Student: The target is an Smr domain-containing protein from Bacillota: MTEYRHGSVVELDIHGETRESAMHLLTHWLSHTPADVQEVRVIHGCHGGTVLRDMVRRQLKHPRIASKLITLNPGETRLILKKG

The starting design is a 91-residue minibinder: LPKWSERQARALLREMLRIIDSDPKLSAKKKRKFRRQIRRLTRQLVAGQPPYFVIGAGGGGANDDDPNYMELDDDDEAVFDRLMRVVRRFQ

Folding the sequences together gives this model.
């Protein structure tokens, strides 16, 4: 999983991970993310299947997540985080 | 972002409403939530703002008070896929 931070927004690139590995990595990251991170852009891809996309959009649950956004980029999902 | 014309926004909204209203698996509550989201999205496009749909993180709580908030099941995902294909086609 590749991480890049730009201000209060963090990009997490999980393409190429298995569903199980990505879920563990994202859950662990969300539990340890700094309070000043407001948004996570999860890059899961849209080619070769929907397993990661469906996991992020429907299966990933964490108390830090306030909401999820579907944008025009089919390879991403945005997580809006609760303020810490 | 480039602003859409009112005519383009109405055409998109009409197509998305047709998809939502004709879906036999959506509950009336889900149809109302989808309609709110697509109306907001078309207003964003006219205003030159980034469009998005708001979906749930799981759990009820304060997010149930947001009329645009949706917790997805398998049937809802199919509707979102169709709606997003329509939005992309109008791009």
């Amino acid at each position: 999983m590749t991480e890049y931070r730009h201000g209060s927004v963090v990009e997490l690139d999980i393409h190429g991970e298995t569903r199980e590995s990505a879920m563990h990595l994202l859950t662990h990251w969300l539990s340890h993310t700094p309070a000043d991170v407001q948004e996570v852009r999860v890059i899961h891809g849209c080619h070769g299947g929907t397993v990661l996309r469906d996991m992020v959009r429907r299966q990933l649950k964490h108390p830090r997540i306030a909401s999820k956004l579907i944008t025009l980029n089919p390879g991403e999902t945005r997580l809006i985080l609760k303020k810490g | 972002l480039p602003k859409w014309s009112e005519r383009q926004a109405r055409a998109l909204l009409r197509e998305m409403l047709r998809i939502i209203d004709s879906d036999p698996k959506l509950s009336a509550k889900k149809k109302r939530k989808f309609r709110r989201q697509i109306r907001r999205l078309t207003r964003q496009l006219v205003a030159g703002q980034p469009p998005y749909f708001v979906i749930g993180a799981g759990g009820g709580g304060a997010n149930d008070d947001d009329p645009n908030y949706m917790e997805l099941d398998d049937d809802d995902e199919a509707v979102f896929d169709r709606l997003m294909r329509v939005v992309r086609r109008f791009q």

Where do they meet?

Tutor: Binder strand 1 pairs with the target strand at K68 and I70. Binder helix 3 lies against target I70, L72 and P74 and a charged target helix bearing R53, D54, R57 and R58. All structures and binding effects here are computed, not measured.

Student: Binder loop residues A57 and E71 both graze target K61, and A57 also brushes L60, I65, A66 and K68. What's the likely effect of A57K with E71H?

Tutor: Likely a loss in binding. Neither new residue holds a steady contact. Lysine may be unwelcome near the target's lysines, but the mutations aren't separated.

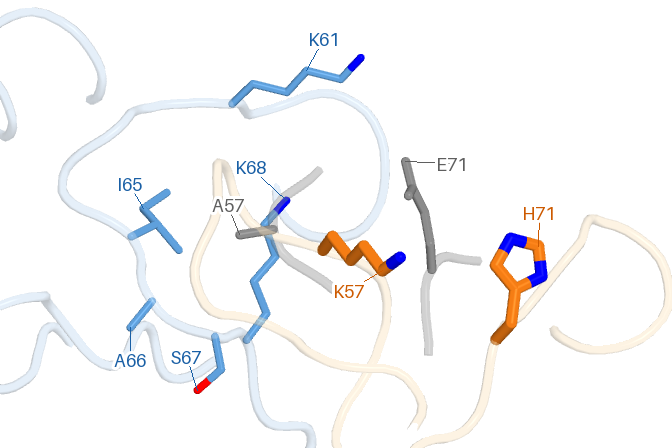
A57K and E71H, with old side chains gray, new ones orange, and target K61, I65, A66, S67 and K68 blue. The close-ups each come from a single predicted structure, whose polar contacts are dashed; the text goes by what most predictions agree on, which may be fewer bonds.

Student: Binder I55 rests against target R57, K68 and I70 and pairs backbones with K68, while loop residue N63 has no stable partner. Will I55Q with N63L engage the target more strongly?

Tutor: No, far less strongly in the prediction, and no reliable bound arrangement emerges. Losing a hydrophobic side chain on the pairing strand is the likelier cause.

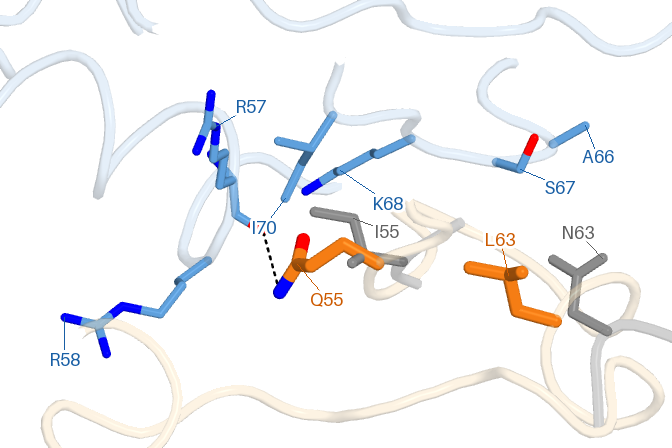
I55Q and N63L, with target residues including R57, K68 and I70.

Student: Binder D73, in a loop, skims target R58. E77, on helix 3, leans on that arginine near target D54. Does D73N with E77L make a better or worse binder?

Tutor: A better one, as modelled, so this becomes the running best. N73 and L77 keep those R58 contacts, and binder A57 settles against target A66. Removing negative charge near D54 probably helps, though this trial alone can't assign credit.

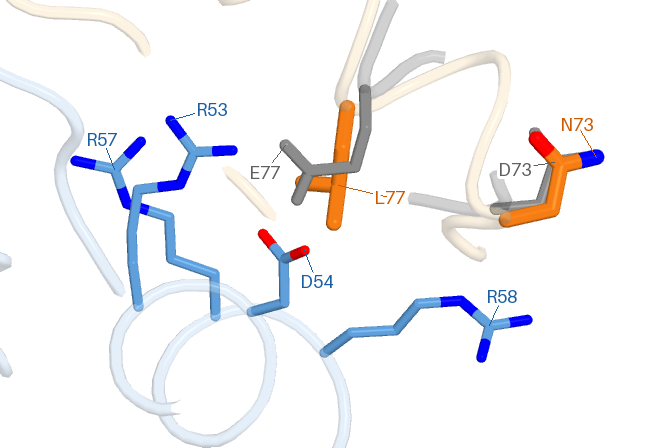
E77L and D73N, with target R53, D54, R57 and R58.

Student: Binder loop residue G60 only just reaches target K82. What would you expect from G60A?

Tutor: Expect roughly unchanged binding, so glycine stays. Alanine's contact is equally faint, suggesting its methyl has little to rest on.

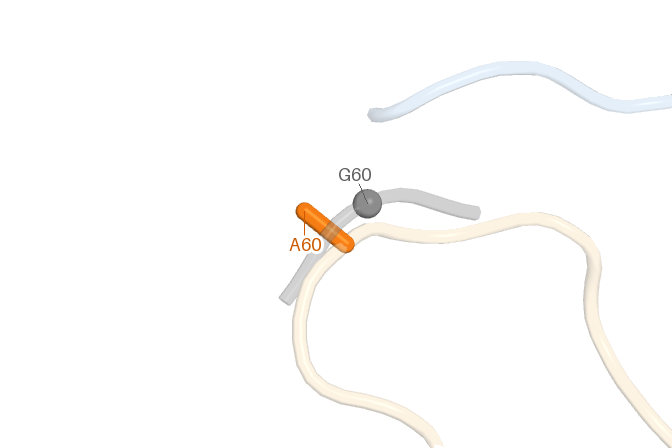
G60A, with no target residue close enough to draw.

Student: Binder N73 brushes target R58. Would N73S outcompete the running best?

Tutor: Plausibly not; they look evenly matched, and N73 stays. Serine also brushes R58, and binder A57 loses its packing against target I65 and A66 at no apparent cost.

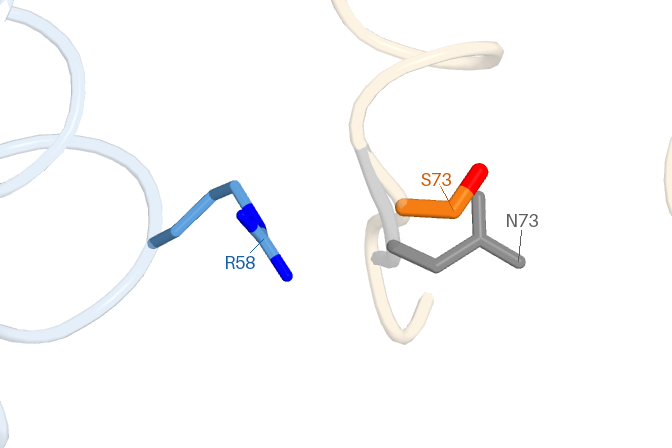
N73S, with target R58.

Student: The binder's own L72, in a loop, grazes target R57 and R58. What's the likely effect of L72V?

Tutor: Likely a gain in binding, and V72 joins the running best. Valine still only grazes them, but binder D74 now packs against R58, while binder A57 leaves target A66. The shorter side chain may help indirectly, by letting helix 3 settle.

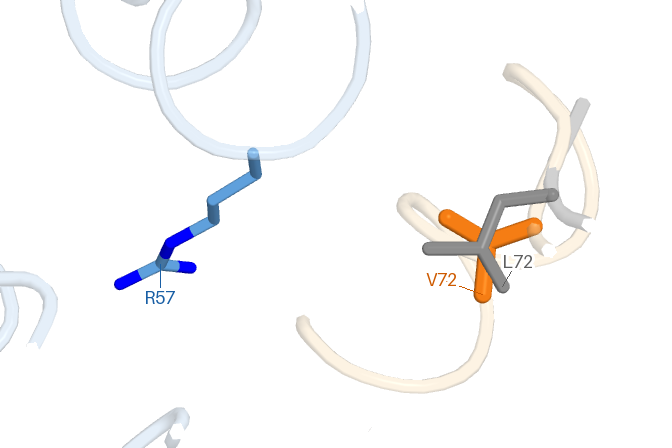
Binder L72V, with target R57.

Student: Binder loop residue G58 makes a backbone hydrogen bond to target K61. Will G58A engage the target more strongly?

Tutor: No, about as strongly in the prediction, so it isn't kept. Packing against K61 replaces the bond, and binder A57 regains target A66, perhaps an even trade.

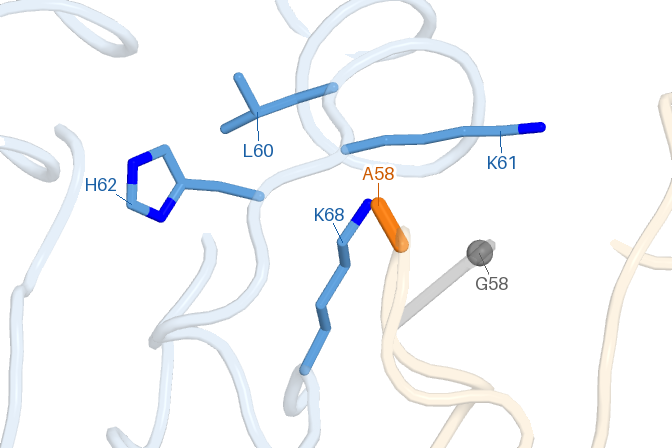
G58A, with target L60, K61, H62 and K68.

Student: Now pair G58A with I38A, at a binder helix 2 position with no lasting target contact. Better or worse?

Tutor: Neither; predicted binding stays comparable, and the running best stands. Neither alanine holds a contact, so the bond from binder G58 to target K61 seems dispensable.

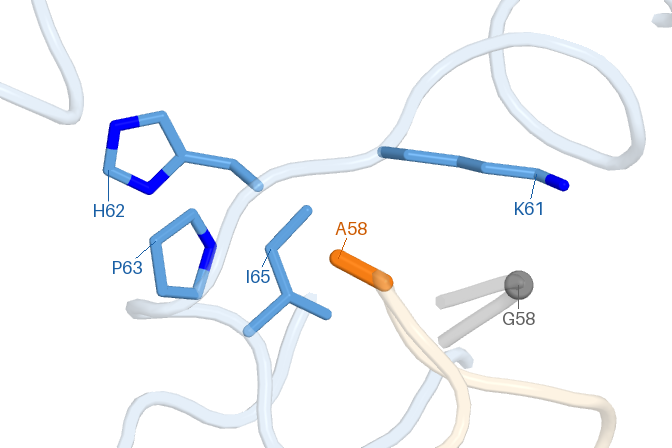
G58A, with target K61, H62, P63 and I65.

Student: Binder V54, on the strand, sits against target L69. What would you expect from V54L?

Tutor: Expect little change, so valine stays. Leucine meets L69 too, suggesting either hydrophobic residue serves. Binder Y52 leaves target T71, and binder R88 trades its hydrogen bond to target L72 for packing against P74.

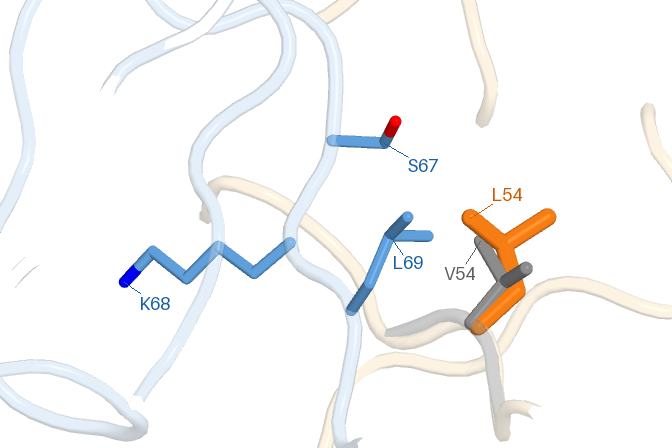
V54L, with target S67, K68 and L69.

Student: Binder A57 now touches target I65, and binder L77 lies against target R57 and R58. Would A57Y with L77H outcompete the running best?

Tutor: No, it is predicted to lose badly. Yet tyrosine reaches target K61, H62, I65 and K68 and hydrogen-bonds to the H62 backbone, while histidine keeps both arginines. The contacts don't explain the loss; bulk at 57 or polarity at 77 might.

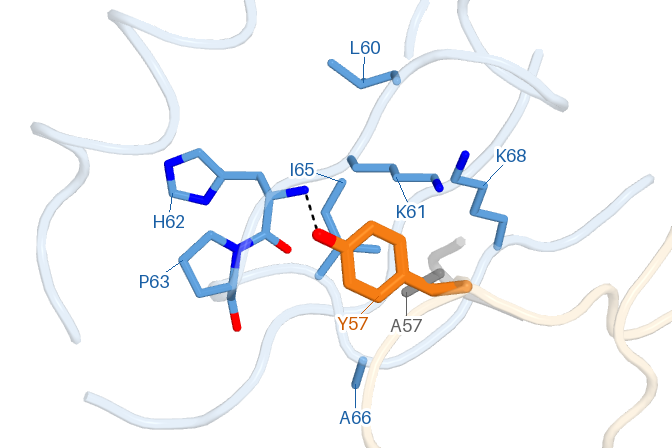
A57Y, with target residues including K61, H62, I65 and K68.

Student: Binder loop residue P51 rests on target L72, whose backbone accepts a hydrogen bond from R88 on binder helix 3. What's the likely effect of P51K with R88N?

Tutor: Likely a large loss in binding. Lysine still meets L72, but asparagine makes no steady contact. Binder M84 loses target I70 and T71, and binder V87 loses L72, suggesting this end of the helix loosens. Either mutation could be responsible.

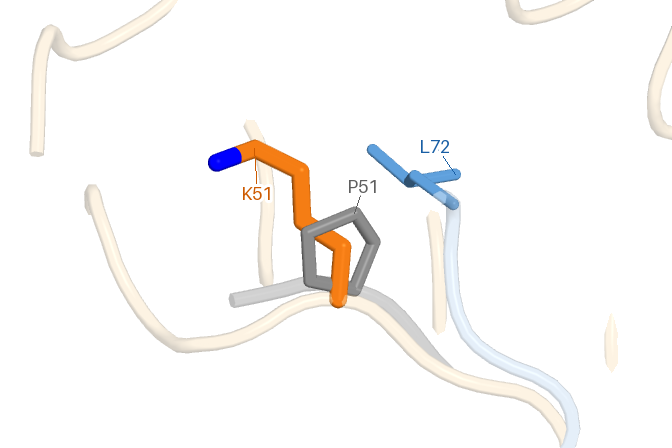
P51K, with target L72.

Student: Binder I55 nestles among target R57, K68 and I70, with binder A57 against I65. Will I55K with A57L engage the target more strongly?

Tutor: No, far less strongly as computed, with no dependable placement of the binder. Lysine between two positive target residues may be repelled, and the larger leucine could add to the trouble.

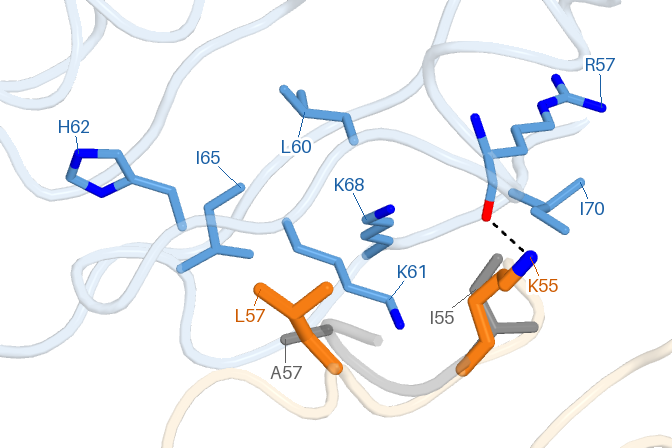
I55K and A57L, with target residues including R57, I65, K68 and I70.

Student: On binder helix 3, D74 packs against and salt-bridges target R58, and F80 covers target I70. Does D74G with F80I make a better or worse binder?

Tutor: Neither; it is modelled as comparable and isn't kept. Glycine hardly reaches R58, and isoleucine still covers I70, though binder M84 slips off it. The salt bridge appears expendable, unless the mutations offset each other.

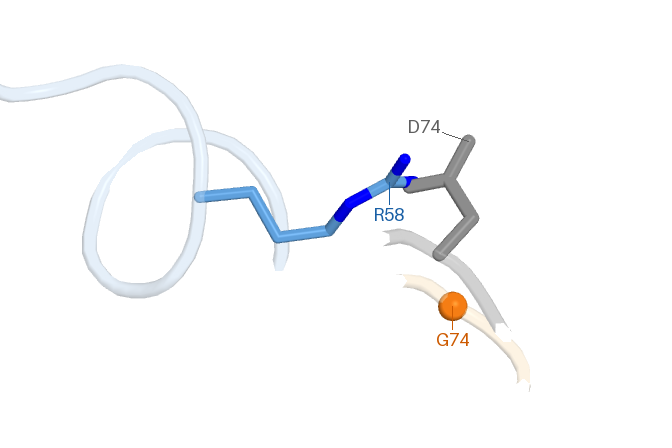
D74G, with target R58.

Student: What would you expect from I55W with V72Y? Binder I55 contacts target R57, K68 and I70, whereas V72 only skims target R57 and R58.

Tutor: Expect much weaker binding. Tryptophan keeps those partners and adds a hydrogen bond to the R57 backbone, while tyrosine holds nothing. The binder shifts: its G58 bonds to target H62, but its A57, D74 and L77 each lose some packing. Tryptophan may be too large, although tyrosine could contribute.

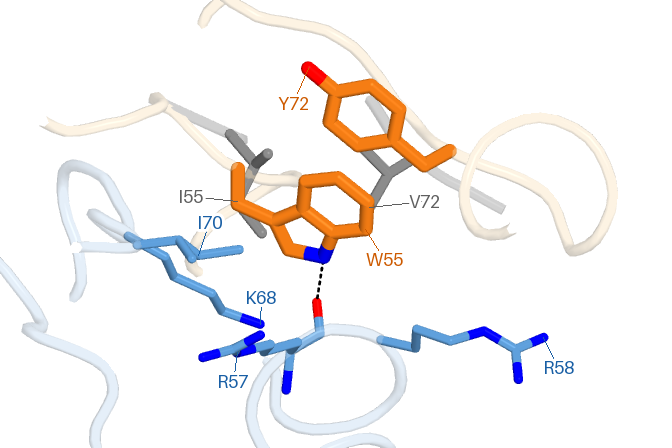
I55W and V72Y, with target R57, R58, K68 and I70.

Student: Binder A57 meets target I65, and binder L77 spans target R57 and R58. Would A57V with L77V outcompete the running best?

Tutor: No, it would be expected to lose. Binder V57 adds target K68 and binder D81 gains a salt bridge to R57, but V77 reaches only R58. Valine's shorter reach and poorer fit to helices may matter, as might crowding at 57.

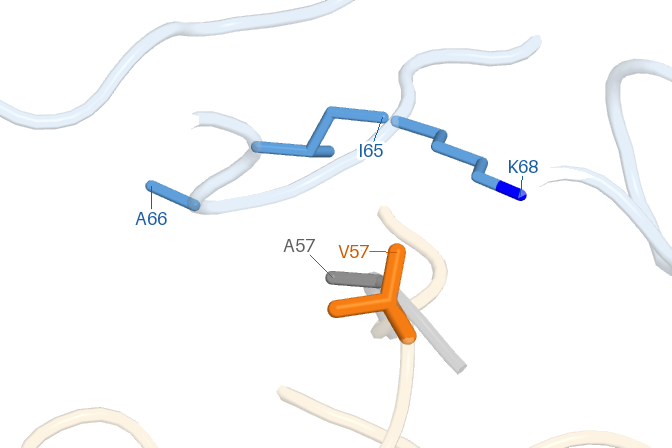
A57V, with target I65, A66 and K68.

Student: Binder Q8, on helix 1, and D75, on helix 3, have no regular target partners. What's the likely effect of Q8R with D75H?

Tutor: Likely a gain in binding, and both enter the running best. Neither new residue steadily touches the target, so contacts don't explain it. The binder's more positive charge is one possibility.

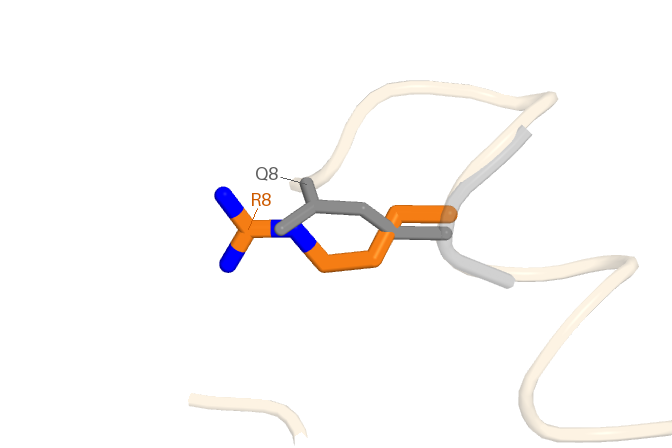
Q8R, with no target residue near enough to draw.

Student: Binder D81, on helix 3, salt-bridges target R53, and binder A57 still touches I65. Will A57S with D81F engage the target more strongly?

Tutor: No, far less strongly by prediction. Phenylalanine lies against R53 with no charge to offer, serine moves to target A66, and binder G58 bonds to the target's H62 backbone. The lost salt bridge is a plausible cause, but it isn't isolated.

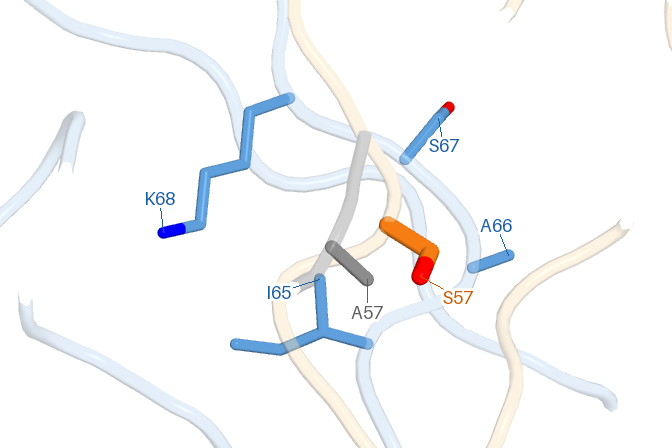
A57S, with target I65, A66, S67 and K68.

Student: On binder helix 3, V87 presses on target L72 and R88 bonds to its backbone. Does V87Y with R88W make a better or worse binder?

Tutor: A worse one, as modelled. Both rings touch L72, but the hydrogen bond goes, and binder M84 loses target I70 and T71. Their bulk may prop the helix away, even as binder F53 gains packing against I70.

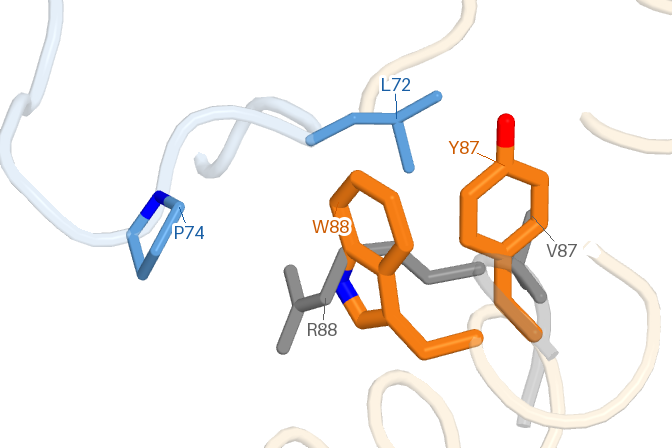
R88W and V87Y, with target L72 and P74.

Student: Binder L77 lies along target R57 and R58. What would you expect from L77E alone?

Tutor: Expect weaker binding. Glutamate keeps that packing and even salt-bridges target R53 and R58, but it again sits near target D54. Binder V72 also replaces D74 in packing against R58. Repulsion and the cost of partly burying a charge probably outweigh the bridges, which supports a role for E77L in the earlier gain.

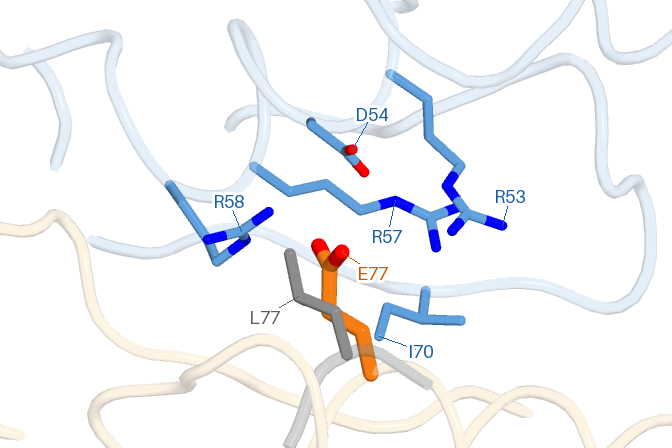
L77E, with target R53, D54, R57, R58 and I70.

Student: Which design is best overall?

Tutor: The one carrying Q8R, L72V, D73N, D75H and E77L, predicted to bind far better than the start, with a confidently modelled interface: LPKWSERRARALLREMLRIIDSDPKLSAKKKRKFRRQIRRLTRQLVAGQPPYFVIGAGGGGANDDDPNYMEVNDHDLAVFDRLMRVVRRFQ

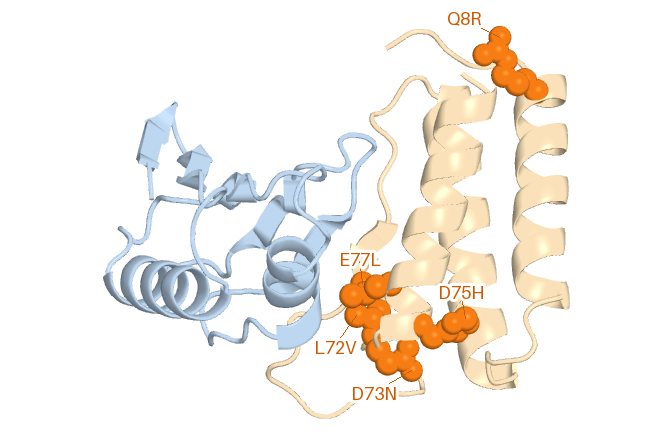
The final complex, with the target pale blue, the binder pale orange, and side chains that differ from the start as orange spheres.

Student: What does this target want from a binder?

Tutor: The predictions favor a strand whose F53 and I55 pair backbones with target I70 and K68. They favor isoleucine at binder position 55, valine or leucine at 54 against target L69, and alanine at 57. On binder helix 3, they favor leucine at 77 against the target's arginines, a hydrophobic residue at 80 over target I70, and aspartate at 81 facing target R53. Binder P51, M84 and V87 surround target L72, while R88 bonds to its backbone. In the binder's loop, valine beats leucine at 72.

They disfavor polar, charged or very large residues at binder position 55, negative charge at 77, and aromatic bulk at 87 and 88. Most of that evidence comes from paired mutations, so the preferences at 72 and 77, each also changed alone, are the firmest.